# Varying a nanobody against bacterial NosL

The target is NosL, a bacterial accessory protein of nitrous oxide reductase.

Target sequence: MKYLKIVLALLLLATFADAADDPARKKPGPKDKCPVCGMFVAKYRDFVASVVFKDGSPAFFDGVKDLMKYYFEPAKYHPDKTTADIAAIYVTDYYTLKLIDGRQAYYVVGSDVYGPMGRELIPFAEEKAAKEFLKDHKGKSLLKFSEITPALLGTLD

Starting nanobody: EVQLVESGGGLVQPGGSLRLSCAASGFTFSSYMMSWVRQAPGKGLEWIGRIIPSGYAYYNPSLKSLVTISRDNSKNTLYLQMNSLRAEDTATYYCARIPPNRPSGLDIWGQGTTVTVSS

Backbone model:
């Protein structure tokens, strides 16, 4: 079953990943690095997050935590960027593995599910799914995007 | 020991229906996402869908009109209902467990149950 698991993992990734060859590239390539932690993002597609700037260019992150660190201080990582330059935010729904609108998503904090950089905010498109995950994985709180603060991010390190 | 055992396969005529079962043991079934996958003879694996603990299911878009995934957490059993079966649905059907920290993957598989759709 070794070969079956490998083939299935590739098929599952291809099946769940949006086949978006759109010009505003939503998927990280093999050379895309997270501006916050420096990791190659394509290795962590299950937790990938991204911003798309008004000029159409993307930045990719290996999780919501690093995206939010960037969001609060973009000039720290890219001196010519401000939060106002961000046109869209995408995060990966934990259950569906599809990219969803990060500003509309629900986030579970403090769960027993760790991301690539440890403690993480786990995103969901639907509140009901987030509440179930909160119970199933001993989550501490459920937040909307606007409720995420720099102080909260400090507790995830 | 963690085990998944599929059952309910067999010979069915085109246009027929079939319900497959997957009996789970050795882990807390009600806490895991689960998946169905199939393999037609001589072909690669095809993902059918996944189901979360509460019973919501997500499907391969090309198959969602054919199948319904459900679970009974009190019986530790996963189900696959298939309707309007066609010859191309002939395959070995596997249930598999999804690990929480790698939700794109499958860590434990059943041995499969074979469905043959033939007149």
């Amino acid at each position: 079953m070794k070969y079956l698991k490998i083939v299935l993992a590739l098929l599952l990734l291809a099946t769940f990943a949006d086949a978006a060859d759109d010009p505003a590239r939503k998927k990280p390539g093999p050379k895309d690095k997270c501006p916050v932690c420096g990791m190659f993002v394509a290795k962590y597609r299950d937790f990938v997050a991204s911003v798309v700037f008004k000029d159409g260019s993307p930045a990719f992150f290996d999780g919501v935590k690093d995206l939010m660190k960037y969001y609060f201080e973009p000039a720290k990582y890219h001196p010519d960027k401000t939060t106002a330059d961000i046109a869209a935010i995408y995060v990966t729904d934990y259950y569906t593995l599809k990219l969803i609108d990060g500003r509309q998503a629900y986030y579970v904090v403090g769960s027993d599910v760790y991301g690539p950089m440890g403690r993480e905010l786990i995103p969901f498109a639907e509140e009901k799914a987030a509440k179930e995950f909160l119970k199933d994985h001993k989550g501490k709180s459920l937040l909307k995007f606007s409720e995420i603060t720099p102080a909260l991010l400090g507790t995830l390190d | 020991e963690v085990q998944l055992v599929e059952s309910g396969g067999g010979l069915v005529q085109p246009g027929g229906s079939l319900r497959l079962s997957c009996a789970a043991s050795g882990f807390t079934f009600s806490s895991y996402m689960m998946s169905w996958v199939r393999q037609a003879p001589g072909k690669g694996l095809e993902w059918i869908g996944r189901i979360i603990p509460s019973g919501y299911a997500y499907y391969n878009p090309s198959l969602k009109s054919l199948v319904t995934i459900s679970r009974d957490n009190s019986k530790n059993t996963l189900y696959l209902q298939m309707n309007s079966l066609r010859a191309e649905d002939t395959a070995t059907y596997y249930c598999a467990r999804i690990p929480p920290n790698r939700p794109s993957g499958l860590d434990i598989w059943g041995q499969g149950t074979t469905v043959t759709v033939s007149s």

Numbering runs sequentially along each chain, without an antibody scheme. All structures and outcomes here are computed rather than measured, each effect resting on how a predicted interface is rated.

## The site

The nanobody's CDR2 meets NosL's loop residues Tyr95 and Thr96 and helical residues Glu132 and Asp136. CDR3 reaches NosL's Asp46, Tyr94, Leu97, Tyr114 and His137, while the framework touches the target's greasy N-terminal stretch. Each mutant is compared with the parent, meaning the best design so far.

## Y56T

Tyr56 in CDR2 has no consistent contact with NosL. With threonine there, the mutant comes out far ahead in the prediction and becomes the parent. The pose shifts, Thr56 hydrogen-bonds to NosL's Glu132, and the binder's Ile52 settles against the same glutamate. The shorter side chain probably puts its hydroxyl where the carboxylate can reach it.

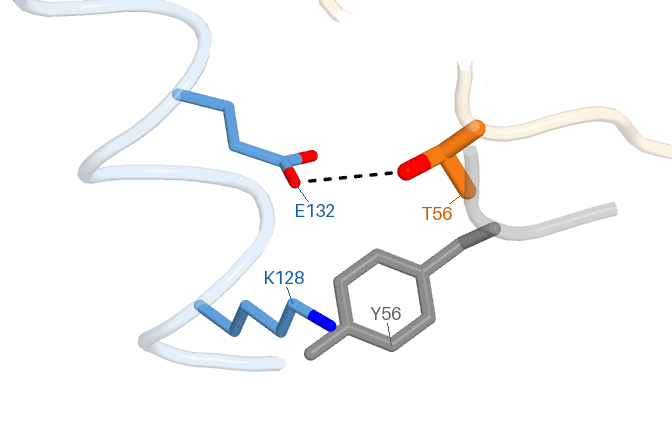
Y56T with NosL's Lys128 and Glu132, showing the old side chain in gray, the new one in orange and target residues in blue. Throughout, dashed lines are the polar contacts of just the one model drawn; the text follows the consensus of the predictions, so the two can differ.

## S104R

Ser104 in CDR3 hydrogen-bonds to NosL's Asp46 through backbone and side chain. Arginine leaves the prediction about level, so the parent stays. Arg104 keeps the backbone bond, lies against target Arg45, Asp46 and Leu97, and bonds to the backbones of Arg45 and Leu97. The binder's Arg102 gains a salt bridge to Asp46, but Ile52 and Thr56 lose target Glu132 as the pose shifts, so gains and losses may cancel.

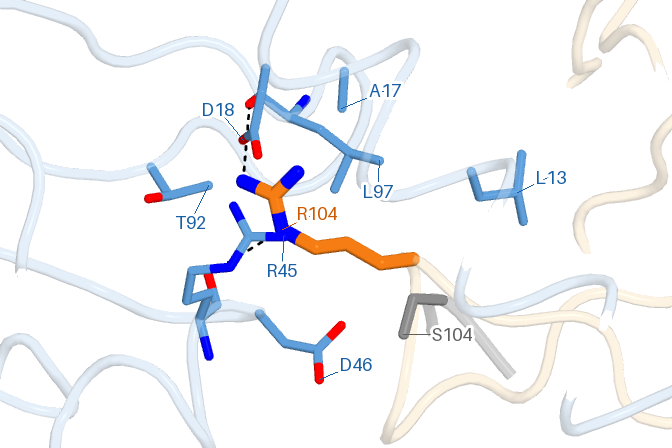
S104R with target residues including Arg45, Asp46 and Leu97.

## N101I+S104E

In CDR3, Asn101 hydrogen-bonds to the backbone of NosL's Tyr114, and Ser104 to NosL's Asp46. This mutant is a much poorer predicted binder and is dropped. No reliable pose emerges. Repulsion between Glu104 and target Asp46 is plausible, though the changes cannot be judged separately.

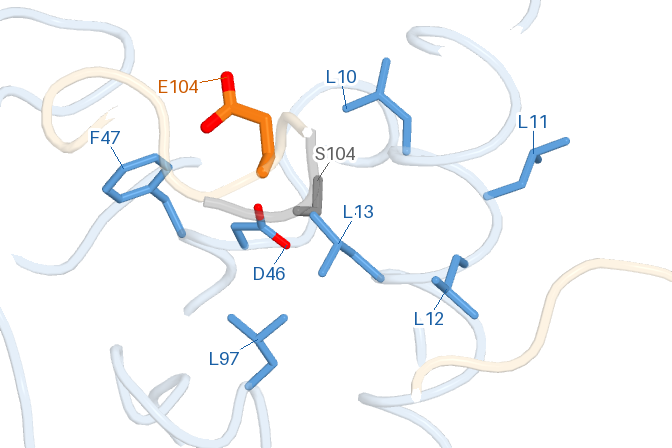
S104E with target residues including Asp46, Phe47 and Leu97.

## Y58V

Tyr58 in CDR2 rests against NosL's Tyr95 and Thr96. Valine puts the mutant far behind in the prediction. Val58 reaches only Thr96, and in the shifted pose the binder's Ile52 and Thr56 lose target Glu132. The broad aromatic ring probably helps seat the whole loop.

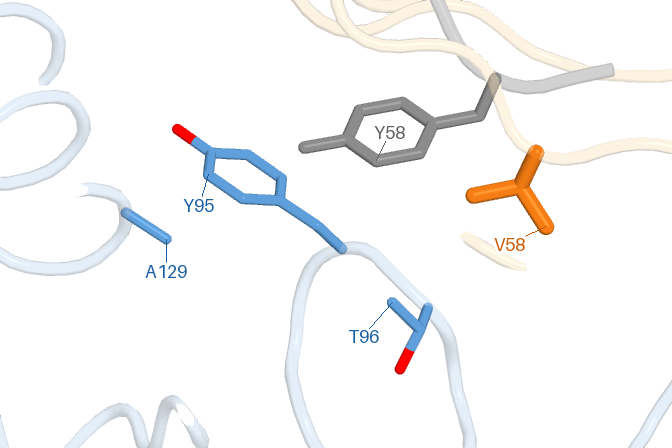
Y58V with NosL's Tyr95, Thr96 and Ala129.

## P103A

Pro103 in CDR3 nestles among NosL's Asp46, Phe47, Tyr94 and Leu97. The prediction places the alanine mutant far behind its parent. Its pose is too uncertain to read, but alanine would fill less of this largely hydrophobic patch and restrain the backbone less.

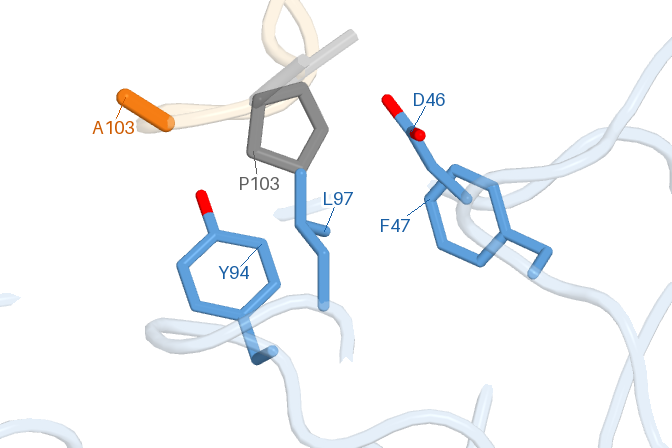
P103A with NosL's Asp46, Phe47, Tyr94 and Leu97.

## P103W

The same proline, against target Asp46, Phe47, Tyr94 and Leu97, now becomes tryptophan. The result is a far poorer predicted binder, again without a dependable pose. Since smaller and larger replacements both lose, proline's compact, rigid ring seems to be what fits.

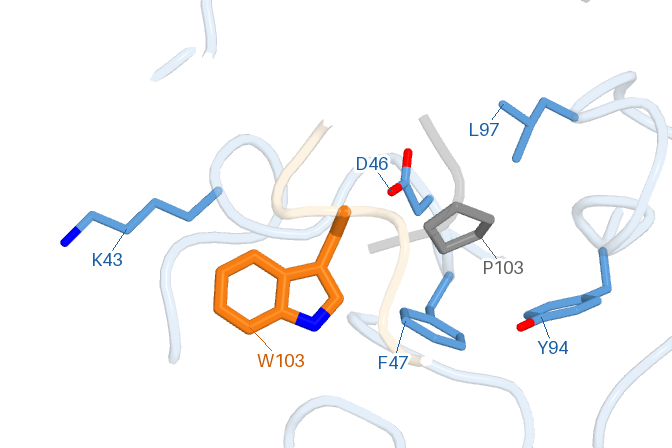
P103W laid onto the parent's pose, with NosL's Lys43, Asp46, Phe47, Tyr94 and Leu97.

## R102G

Arg102 in CDR3 only grazes NosL's Asp46. With glycine, the mutant falls far behind in the prediction. Gly102 still grazes Asp46, but the pose moves and the binder's Thr56 loses its bond to target Glu132. Local contacts explain little here; glycine may make CDR3 too flexible.

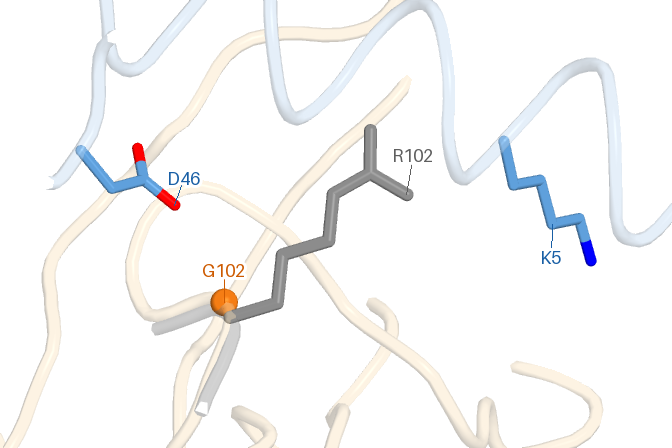
R102G with NosL's Lys5 and Asp46.

## P53L

Pro53 in CDR2 lies against NosL's Asp136. Leucine gives a much better predicted binder, and P53L joins Y56T in the parent. In the adjusted pose, Leu53 covers target His137 as well as Asp136, and the backbone of the binder's Ser54 hydrogen-bonds to Asp136. Longer reach and a freer backbone probably let the loop fit the helix more closely.

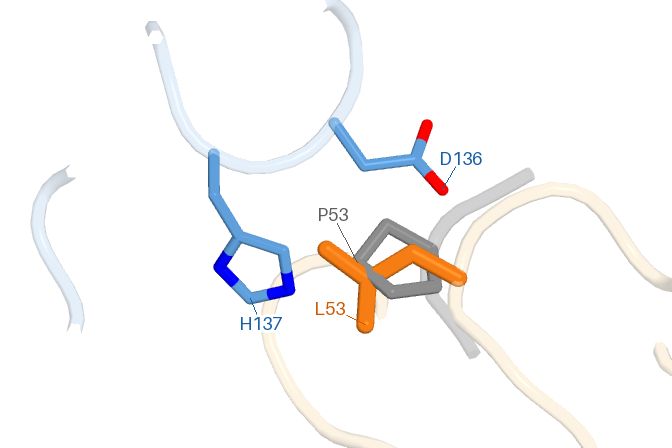
P53L with NosL's Asp136 and His137.

## N101D

The binder's Asn101 hydrogen-bonds to the backbone of target Tyr114. Aspartate makes little difference to the prediction and is not kept. Asp101 loses that bond and merely brushes NosL's Phe47 and Tyr114, suggesting the bond contributes little in this parent.

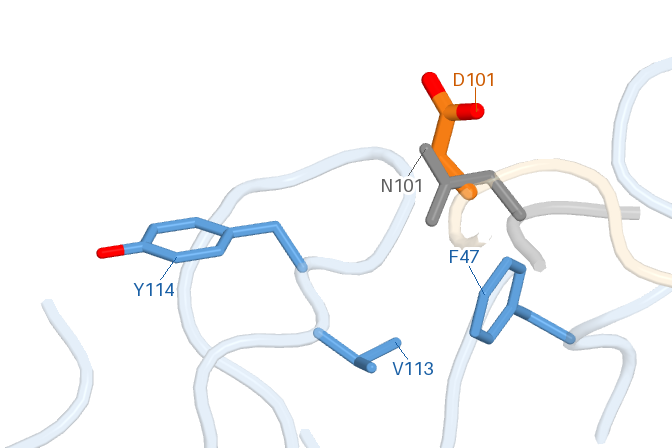
N101D with NosL's Phe47, Val113 and Tyr114.

## R102K+S104W

In CDR3, Arg102 skims NosL's Asp46, while Ser104 hydrogen-bonds to it. Together the changes come out far behind in the prediction. Lys102 remains peripheral, and Trp104 presses against target Arg45, Asp46 and Leu97, bonding to Asp46 only through its backbone. As the pose shifts, the binder's Ser54 trades its backbone bond to target Asp136 for a bond to Glu132. The bulky indole may displace the nanobody, but neither change is tested alone.

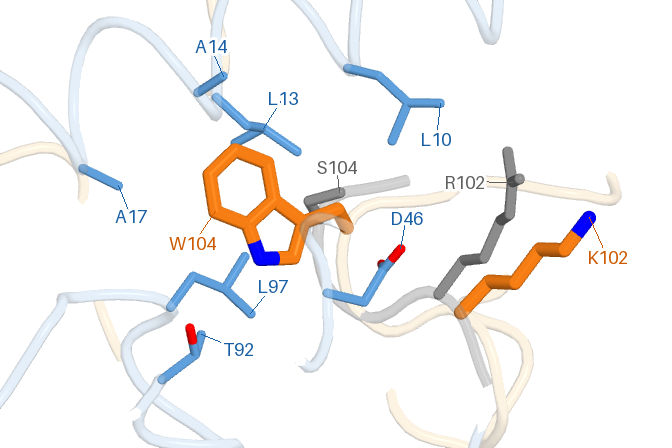
R102K+S104W with target residues including Asp46, Thr92 and Leu97.

## P100F+N101I

In CDR3, the backbone of Pro100 hydrogen-bonds to NosL's Tyr94, and Asn101 bonds to the backbone of NosL's Tyr114. A much poorer predicted binder results, with no trustworthy pose. Losing proline may reshape the loop, although N101I also appears in an earlier mutant that falls far behind, and could be responsible.

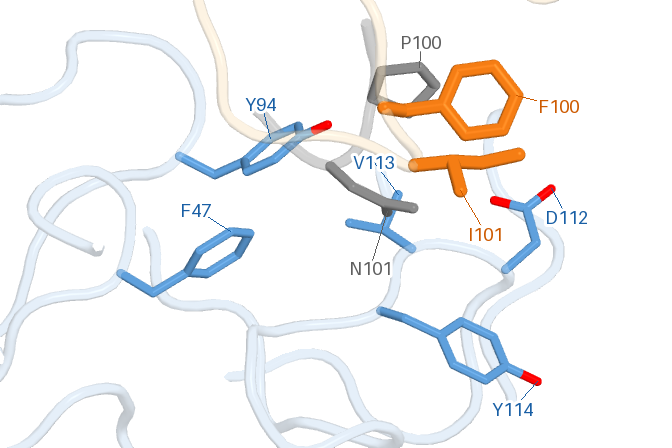
P100F+N101I laid onto the parent's pose, with target residues including Phe47, Tyr94 and Tyr114.

## R102Q

The binder's Arg102 makes only glancing contact with target Asp46. The glutamine mutant roughly ties in the prediction, and the parent is retained. The pose shifts, but Gln102 touches Asp46 just as lightly. Positive charge therefore looks dispensable here, which fits a backbone explanation for the glycine result.

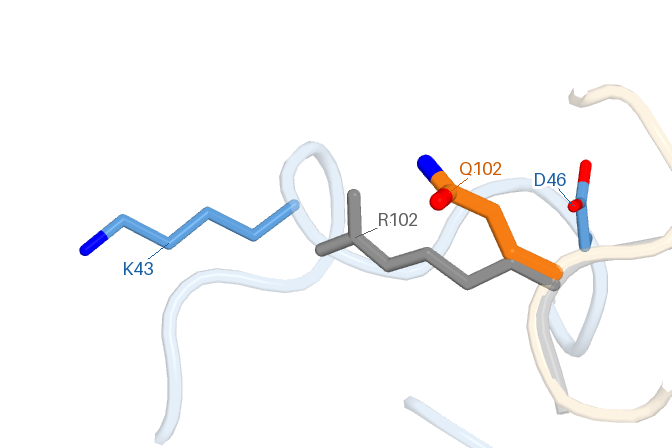
R102Q with NosL's Lys43 and Asp46.

## I52T+S104R

Ile52 in CDR2 sits against NosL's Tyr95 and Glu132, and Ser104 in CDR3 bonds to NosL's Asp46. The mutant comes out ahead in the prediction, and both changes enter the parent. Thr52 preserves the packing and adds a hydrogen bond to Glu132. Arg104 again lies along target Arg45, Asp46 and Leu97 with the same hydrogen bonds as before. Elsewhere, the binder's Ser54 gains a side-chain bond to target Asp136, while its Met33 leaves target Tyr94.

S104R alone, on an earlier parent, is neutral and loses contacts with Glu132. Here those contacts survive, perhaps because CDR2 is better anchored, but the gain cannot be assigned to either change alone.

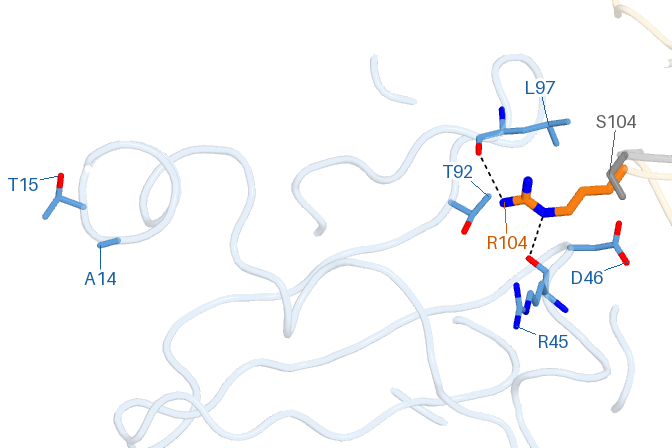
S104R with target residues including Arg45, Asp46, Thr92 and Leu97.

## N101D+L106P

In CDR3, Asn101 now lies against NosL's Tyr114 besides bonding to its backbone, while Leu106 has no lasting target contact. The prediction puts this pair far behind the parent. Asp101 only skims target Asp46, Phe47 and Tyr114, Pro106 finds no steady partner, and the shifted pose costs the binder's Arg102 its packing and salt bridge with Asp46. Since N101D is neutral on an earlier parent, distortion of the loop by proline is the likelier cause.

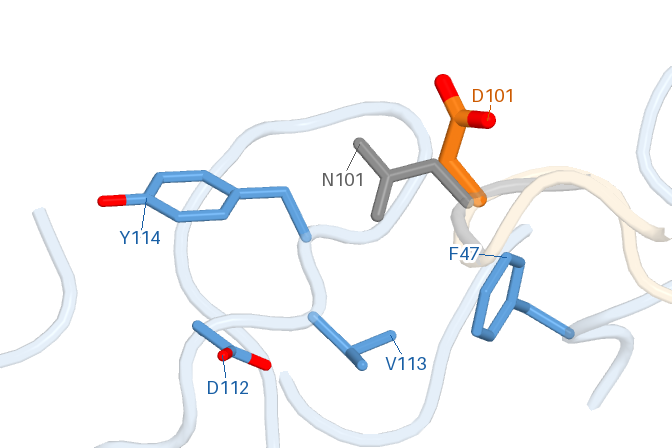
N101D with NosL's Phe47, Asp112, Val113 and Tyr114.

## R50L+P103R

Arg50 in CDR2 leans on NosL's Leu97, and Pro103 in CDR3 fits against NosL's Asp46, Phe47, Tyr94 and Leu97. This is a far poorer predicted binder, so the parent stands. In the altered pose, Leu50 just brushes target Tyr95, and Arg103 scarcely reaches target Asp46. The binder's Asn101 loses target Tyr114, and its Arg102 loses the salt bridge. Removing proline probably hurts again, though R50L may contribute.

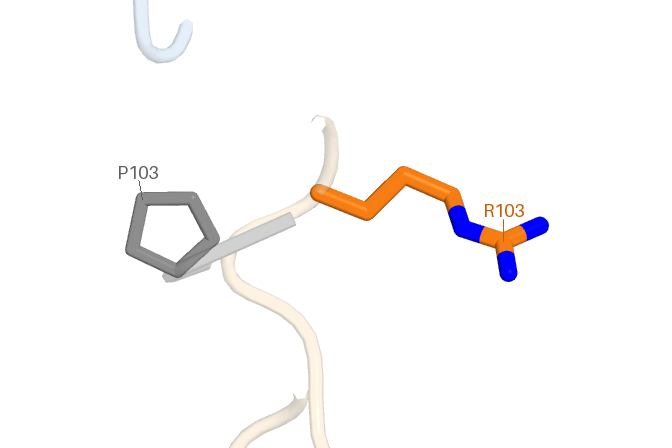
P103R, with the parent laid onto the mutant's pose.

## The best design

The top-ranked variant is I52T+P53L+Y56T+S104R, a far better predicted binder than the start, with a confidently modelled interface.

Final sequence: EVQLVESGGGLVQPGGSLRLSCAASGFTFSSYMMSWVRQAPGKGLEWIGRITLSGTAYYNPSLKSLVTISRDNSKNTLYLQMNSLRAEDTATYYCARIPPNRPRGLDIWGQGTTVTVSS

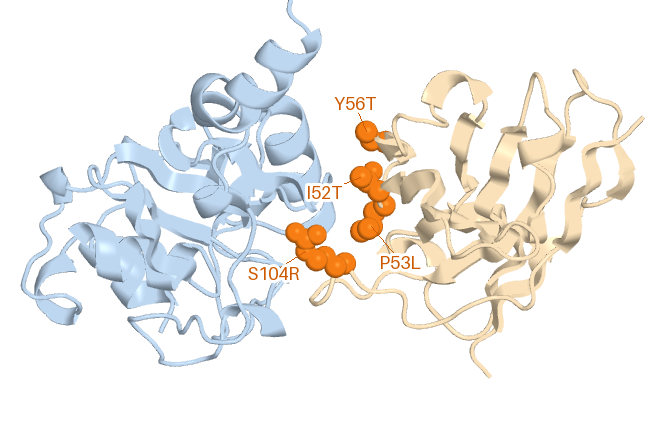
The final complex, with NosL in pale blue, the nanobody in pale orange and side chains that differ from the start as orange spheres.

## What NosL wants from a binder

In CDR2, the predictions favor small hydroxyl side chains facing NosL's acidic helical surface: Thr52 and Thr56 for target Glu132, and Ser54 for target Asp136. They prefer leucine to proline at binder position 53, against target Asp136 and His137, and an aromatic ring at 58, across target Tyr95 and Thr96.

In CDR3, they favor Pro103 against NosL's Phe47, Tyr94 and Leu97. Arginine at binder position 104 reaches the target backbone around Asp46 and Leu97, but comes out ahead only alongside Thr52 in a parent carrying Leu53. The binder tolerates Asp101 or Gln102 as single changes.

The predictions argue against replacing the binder's Pro103, shrinking its Tyr58 to valine or placing glycine at 102. With less certainty, because they occur only in pairs, they also disfavor Leu50, Phe100, Ile101, Pro106, and glutamate or tryptophan at 104.